Student: The target is an HTH cro/C1-type domain-containing protein: MNLPESVGNRIRELRKAKGWTQEQLAEAASLHYSYIGGVERGDRNISLETLAKIITAFQVPAVEIFRFEDETDRRKALDEHMTLISDRSTEEIAAITKINREVIATMGYGVGAKKH

The starting antibody Fv, numbered sequentially along its heavy chain (HC) and light chain (LC), is: VH: QVQLQQSGPRLVRPSQTLSLTCAISGDSVSNSRSWWSWIRQSPSRGLEWLGRTVIIGYVWNDYAVSVKSRITVNPDTSRNQFTLQLNSVTPEDTALYYCARAYQGDDDSVLIHFDYWGQGTLVTVSS VL: QSALTQPASVSGSPGQSITISCTGTSSDLSSSALVNWYQQHPDKAPKVLLYENSKRPSGVSSRFSGSKSGNTASLTISGLQAEDQADYHCSSVAPGGLYVFGGGTKLTVL

Predicted starting complex, target first:
Amino acid sequence: MNLPESVGNRIRELRKAKGWTQEQLAEAASLHYSYIGGVERGDRNISLETLAKIITAFQVPAVEIFRFEDETDRRKALDEHMTLISDRSTEEIAAITKINREVIATMGYGVGAKKH
Amino acid sequence: QVQLQQSGPRLVRPSQTLSLTCAISGDSVSNSRSWWSWIRQSPSRGLEWLGRTVIIGYVWNDYAVSVKSRITVNPDTSRNQFTLQLNSVTPEDTALYYCARAYQGDDDSVLIHFDYWGQGTLVTVSS
Amino acid sequence: QSALTQPASVSGSPGQSITISCTGTSSDLSSSALVNWYQQHPDKAPKVLLYENSKRPSGVSSRFSGSKSGNTASLTISGLQAEDQADYHCSSVAPGGLYVFGGGTKLTVL
């Protein structure tokens, strides 16, 4: 894994999803615009402090910078599940987890496709 | 060919929640290159972008400052649609509401533009 | 008020060229910012006319051209036709990544 390249590609994806030019990201992150080009190409090893500026500019959870191009049916299913519950209270999530545990127990396999 | 079909009530009372749905055909709400936005138009404010949703590994929403405290935009992948909820409406929220797609092409520096629009829903907020 | 300023109306005669301006402050429409233009006929949704200052989508006449200099973008319509009578909107991304529209310009073909 080339981590600077993978992080750079992800930053470019998030920037494009914001509709920003590289200059607009640089302005939002208080960085020089020529620096952003190098970051996105993976030509720079950025510090955690610099990465924090970029994360703050995007207003995303830090983990999203490390969500690389691993698009699978499994990942999509997990993302949909998280989307369903993400804005529920802690108490609601706990109740949903309890229900899900009971459903999984009746399936009999853990990860199998067979239903009870 | 992409088509956006809107549905929802046309009359809402003050302090209630305005809810609209935009059904998508010809594209997927989960397409990471497609932004799904709500835009409204009134004589006093012109076109006003309200917010968007995009699914890029997770649901990533942005909202206009003027409505940020009251708005929610939710994608629904199972029905291939997205919704608008605008809470605590006042008569100033009376407008023609559009849903729209913005597609991000292959160019790294492309500013997005709205290439497909719904038919529009005129929502009136009054007692 | 709109972050992008357009004239409220412009008019022209068939065959003439007209220009519609879209101006922001240096913070609202920087020299590096890109501008889109939309055409809207009565009772219809806006249609993208130009994107990224001057690019035309497939099916848009070459009579429509655009440019940007500093904090001002311009839409030029040459060979004005009756069908060009419509509202025209500019748009861009404002600071903070929020999408914004100009106030709109009503074009009247005399």
């Amino acid at each position: 894994m080339n981590l600077p390249e993978s992080v750079g590609n992800r930053i470019r994806e998030l920037r494009k999803a914001k509709g920003w030019t590289q200059e607009q990201l640089a302005e939002a992150a208080s960085l020089h615009y020529s620096y952003i080009g190098g970051v996105e190409r993976g030509d720079r090893n950025i510090s955690l402090e610099t990465l924090a500026k970029i994360i703050t500019a995007f207003q995303v959870p830090a983990v999203e910078i490390f969500r690389f191009e691993d698009e699978t049916d499994r990942r999509k299913a997990l993302d949909e599940h998280m989307t369903l519950i993400s804005d529920r209270s802690t108490e609601e999530i706990a109740a949903i987890t309890k229900i899900n545990r009971e459903v999984i127990a009746t399936m009999g396999y853990g990860v199998g496709a067979k239903k009870h | 060919q992409v088509q956006l079909q809107q549905s929802g009530p046309r009359l809402v009372r003050p302090s209630q929640t305005l809810s609209l749905t935009c059904a998508i055909s010809g594209d997927s709400v989960s397409n990471s290159r497609s932004w799904w936005s709500w835009i409204r138009q009134s004589p006093s404010r012109g076109l006003e972008w309200l917010g968007r949703t995009v699914i890029i590994g997770y649901v990533w929403n942005d909202y206009a400052v003027s409505v940020k405290s009251r708005i929610t935009v939710n994608p629904d992948t199972s029905r291939n649609q997205f919704t608008l909820q605008l809470n605590s409406v006042t008569p100033e929220d009376t407008a023609l509401y559009y849903c729209a797609r913005a597609y991000q092409g292959d160019d790294d520096s492309v500013l997005i533009h709205f290439d497909y629009w719904g038919q529009g829903t005129l929502v009136t907020v009054s007692s | 008020q709109s972050a992008l300023t357009q004239p409220a109306s412009v008019s022209g005669s068939p065959g003439q060229s007209i220009t519609i301006s879209c101006t922001g402050t240096s913070s609202d429409l920087s020299s590096s910012a890109l501008v889109n233009w939309y055409q809207q006929h009565p009772d219809k949704a806006p249609k993208v006319l130009l994107y990224e200052n001057s690019k035309r989508p497939s099916g848009v006449s070459s009579r429509f051209s655009g440019s940007k200099s500093g904090n001002t973008a311009s839409l030029t319509i040459s060979g004005l036709q009756a069908e060009d009578q419509a509202d025209y909107h500019c748009s861009s991304v404002a600071p903070g990544g929020l999408y914004v529209f100009g106030g709109g310009t009503k074009l009247t073909v005399l």

Tutor: All structures and binding effects here are computed predictions, not laboratory measurements.

Student: Can the LC P95L variant out-bind the starting design?

Tutor: Yes, it is predicted to, and it becomes the running best. The proline in CDR-L3 has no steady target contact. Leucine rests against target Q24 and E27, and both its backbone and that of LC A94 hydrogen-bond to target W20. Removing the rigid proline may let the loop settle more comfortably.

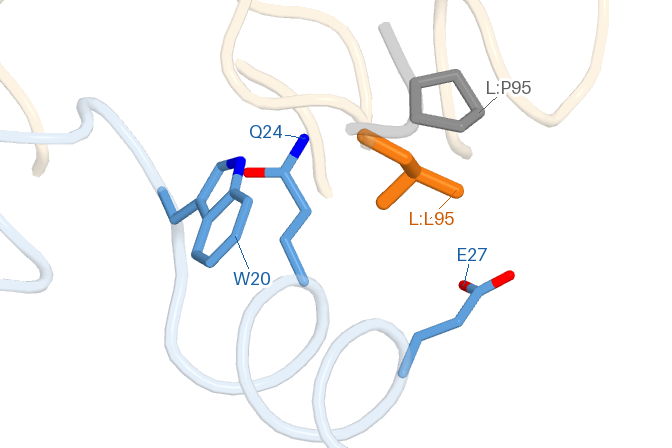
LC P95L is shown with target W20, Q24 and E27, with the old side chain gray, the new one orange and target residues blue. Throughout, dashed lines are the polar contacts of just the one model drawn; the description keeps to bonds found in a majority of the models.

Student: Should I expect HC Y58W to boost binding?

Tutor: No, expect essentially no change, so tyrosine stays. This CDR-H2 residue lies against target V60, P61 and E64. Tryptophan trades P61 for target L14, while HC R52 and D108 gain hydrogen bonds to the target. The patch seems to accept a larger ring without rewarding it.

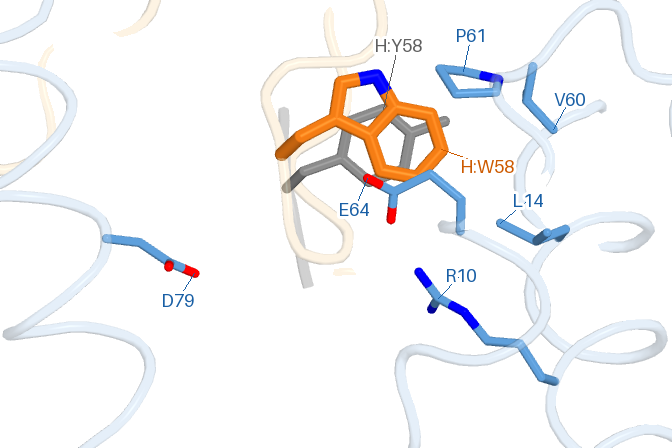
HC Y58W is shown with target L14, V60, P61 and E64.

Student: Does HC Y58D make this binder stickier to the target?

Tutor: No, it is predicted to be far less sticky, and it is dropped. The variant has no reliably modelled binding pose, so any explanation is tentative. Aspartate removes the ring that covers target V60 and P61, and would put a negative charge near target E64.

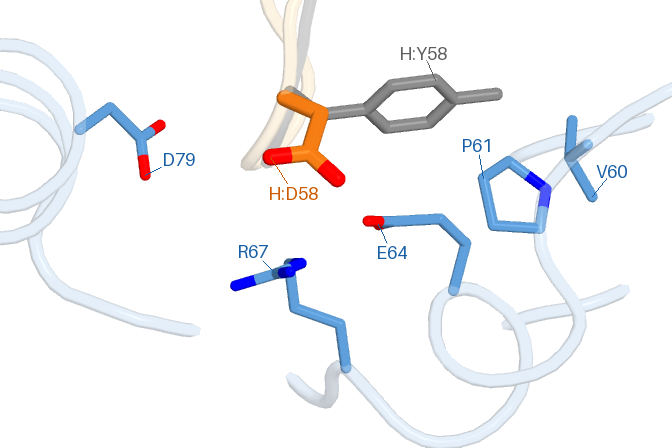
HC Y58D is laid onto the earlier design's pose, with target V60, P61, E64 and R67.

Student: I'm curious whether HC S30T leaves the target bound more firmly than the running best does.

Tutor: No, about as firmly in the prediction, so serine stays. Neither residue makes lasting contact from this CDR-H1 position, which probably leaves the extra methyl group nothing to do.

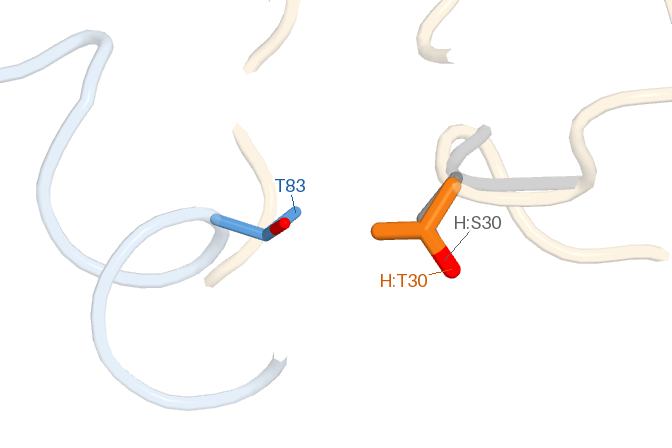
HC S30T is shown with target T83, with the old binder laid onto the new pose.

Student: Can the HC I112Y variant out-bind the running best?

Tutor: No, it is predicted to tie and is not kept. Isoleucine in CDR-H3 sits against target G19. Tyrosine keeps that contact, reaches target A17 and hydrogen-bonds to the backbone of target K16. However, HC V110 loses its contact with target W20, so the gains and the loss may cancel.

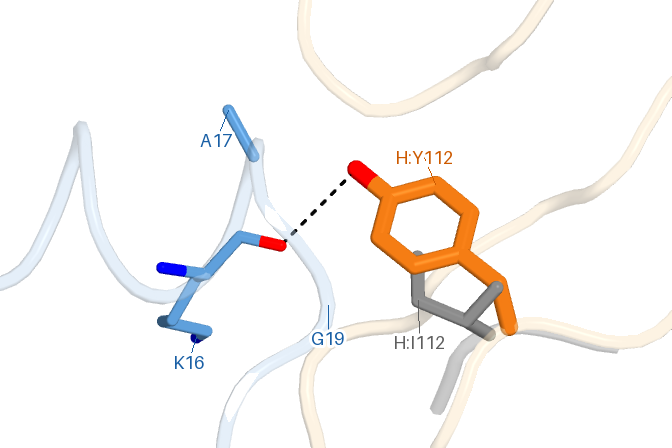
HC I112Y is shown with target K16, A17 and G19.

Student: Should I expect a boost from LC L95V?

Tutor: No, expect about the same binding, so leucine stays. Valine only grazes target E27, giving up the contact with target Q24 and both backbone hydrogen bonds to target W20. Elsewhere, HC R52 gains a bond to the backbone of target A17. The tie suggests that replacing proline matters more than leucine's particular contacts.

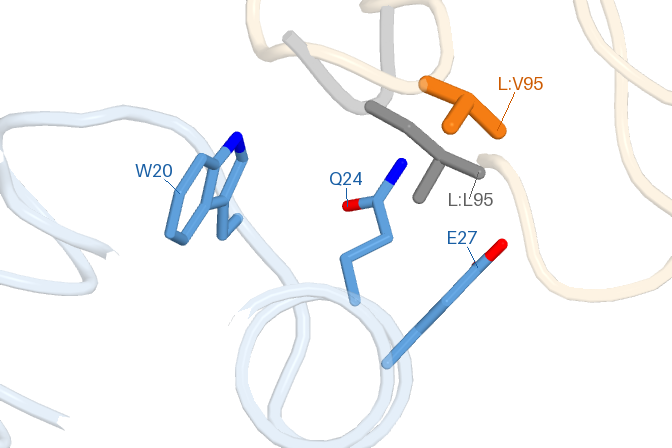
LC L95V is shown with target W20, Q24 and E27.

Student: Does HC W35S make the binder stickier?

Tutor: Yes, it is predicted to be stickier, and it becomes the running best. Tryptophan in CDR-H1 hydrogen-bonds to the backbone of target A17 and leans on target K18, whereas serine makes no steady contact. The contacts don't explain the gain, though the bulky ring may have been crowding its neighbours.

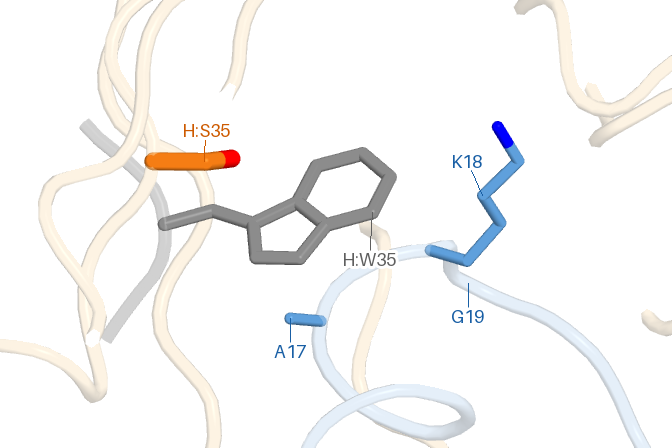
HC W35S is shown with target A17, K18 and G19.

Student: I wonder whether HC Y58F leaves the target bound more firmly.

Tutor: Yes, more firmly in the prediction, and it is carried forward. Phenylalanine stays against target V60 and E64 but lets go of P61. Only a hydroxyl is removed, so perhaps that polar group costs more to bury here than it returns. With tryptophan tying and aspartate faring far worse, a plain aromatic ring seems to suit this patch.

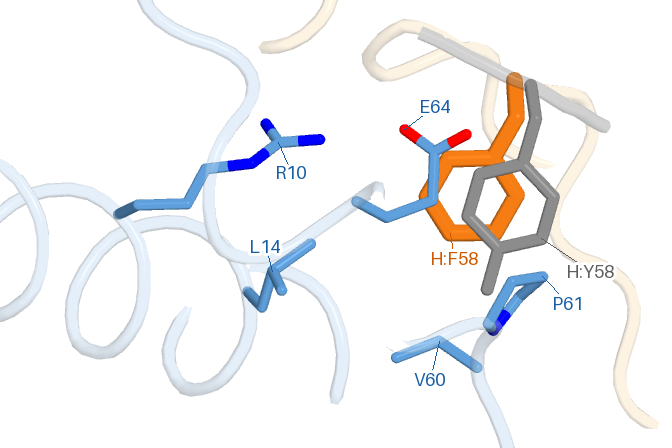
HC Y58F is shown with target L14, V60, P61 and E64.

Student: Can the HC Q104W variant out-bind the running best?

Tutor: No, the prediction is a tie, so glutamine stays. Both residues lie against target K16 from CDR-H3, and tryptophan also reaches target A17. That extra contact apparently adds little.

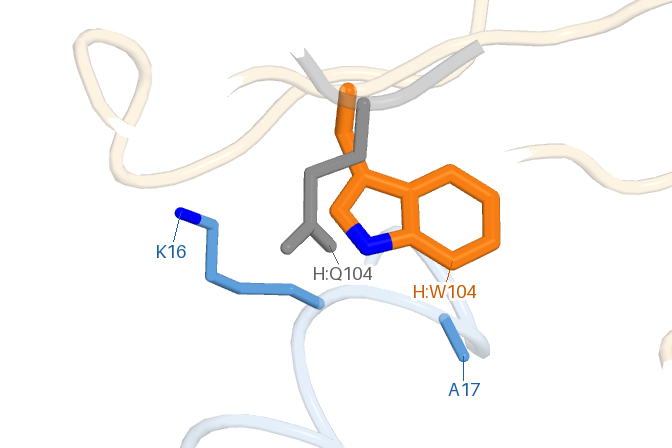
HC Q104W is shown with target K16 and A17.

Student: Should I expect HC L111N together with LC Y99H to boost binding?

Tutor: No, expect no real change, and neither is kept. The CDR-H3 leucine touches target A17 and shares a backbone-to-backbone hydrogen bond with target K16, and asparagine loses both. In CDR-L3, neither tyrosine nor histidine steadily meets the target. The leucine's contacts look dispensable, although the pairing hides each mutation's own effect.

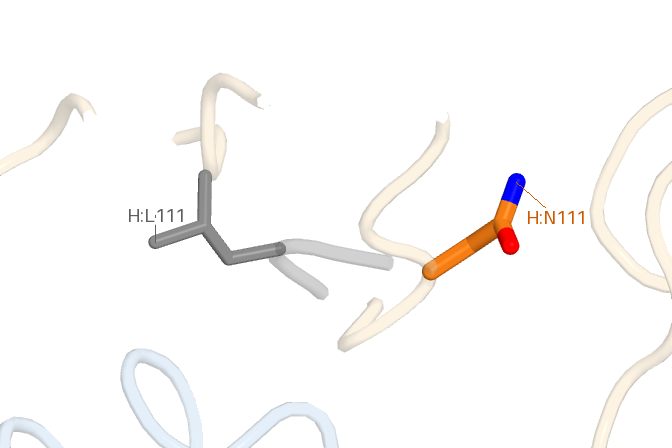
HC L111N is shown with the old binder laid onto the new pose and no target residue close enough to draw.

Student: Does HC S109K make the binder stickier?

Tutor: No, it is modelled as about equally sticky, so serine stays. Serine in CDR-H3 just brushes target K16, while lysine finds no steady partner for its charge. HC F58 picks up a contact with target L14, without evident benefit.

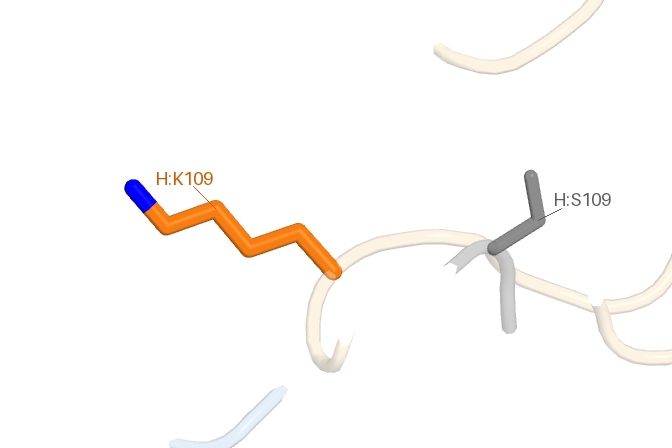
HC S109K is shown with the old binder laid onto the new pose and no target residue near enough to draw.

Student: I'm curious whether LC G97F holds the target more firmly than the running best does.

Tutor: No, the predicted hold is about as firm, so glycine stays. Glycine in CDR-L3 skims target K18 and W20, but phenylalanine makes no lasting contact, so its ring probably goes unused. LC L95 gains contacts with target W20 and Q24, and HC R52 a hydrogen bond to the backbone of target A17, without tipping the balance.

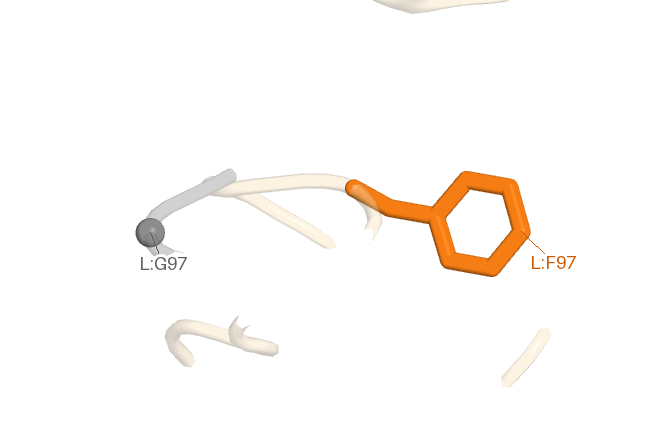
LC G97F is shown with the old binder laid onto the new pose and no target residue within drawing range.

Student: Can the HC I112L variant out-bind the running best?

Tutor: No, it ties in the prediction and is set aside. Leucine exchanges isoleucine's contact with target G19 for glancing ones with target K16 and A17. Since tyrosine also ties, this position seems to depend little on a precise fit.

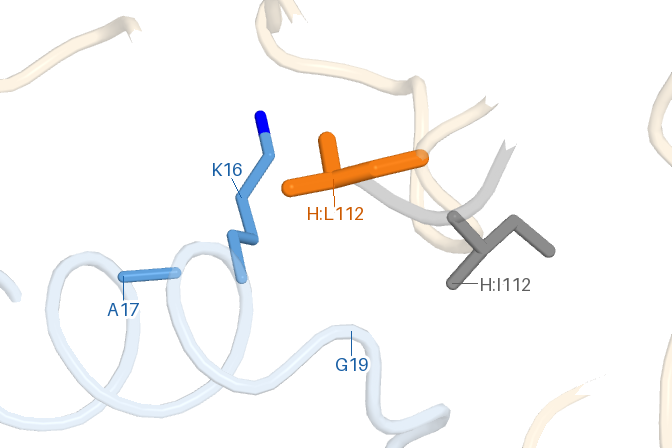
HC I112L is shown with target K16, A17 and G19.

Student: Should I expect HC I112S together with LC L95V to boost binding?

Tutor: Yes, a boost is predicted, and both are kept. Serine only brushes target G19, where isoleucine sits against it. LC L95 by now rests only on target E27, whereas valine meets target Q24 and A28. HC Q104 also gains a hydrogen bond to the backbone of target K16, and HC V110 reaches target T21. Smaller side chains may let the two loops seat better. Neither mutation can take the credit, since LC L95V alone ties in an earlier background and HC I112S never appears alone.

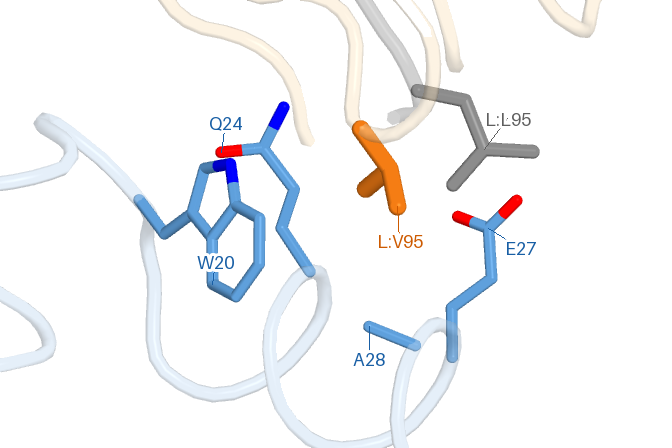
LC L95V is shown with target W20, Q24, E27 and A28.

Student: Which design is best overall?

Tutor: This last variant, which is predicted to bind far better than the start and has a confidently modelled interface. It carries HC W35S, Y58F and I112S, plus LC P95V: VH: QVQLQQSGPRLVRPSQTLSLTCAISGDSVSNSRSSWSWIRQSPSRGLEWLGRTVIIGFVWNDYAVSVKSRITVNPDTSRNQFTLQLNSVTPEDTALYYCARAYQGDDDSVLSHFDYWGQGTLVTVSS VL: QSALTQPASVSGSPGQSITISCTGTSSDLSSSALVNWYQQHPDKAPKVLLYENSKRPSGVSSRFSGSKSGNTASLTISGLQAEDQADYHCSSVAVGGLYVFGGGTKLTVL

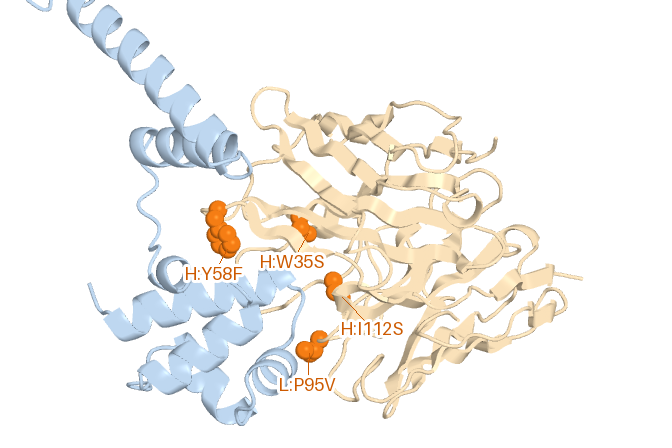
The whole final complex is shown with the target pale blue, the binder pale orange and the side chains that differ from the start as orange spheres.

Student: What does this target want from a binder?

Tutor: The predictions favor nonpolar side chains in CDR-H2. HC F58 covers target V60 and E64, HC W60 spans target L14, A17, K18, F58 and V60, and HC I56 lies on target E13 and L14.

Polar contacts accompany that patch. HC D62 forms a salt bridge with target K18, HC R52 hydrogen-bonds to the backbone of target A17, and the CDR-H3 backbone hydrogen-bonds to target K16. Compact nonpolar residues cover the next stretch, with HC V110 over target G19 to T21, LC L34 on target T21 and LC V95 on target Q24 and A28. Most of these positions are never varied, so their importance is inferred from contacts.

The predictions also favor leucine or valine over proline at LC 95, serine over tryptophan at HC 35, and serine at HC 112 when paired with LC V95. They argue strongly against aspartate at HC 58, and give no reason to add bulky rings at HC 104, HC 112 or LC 97.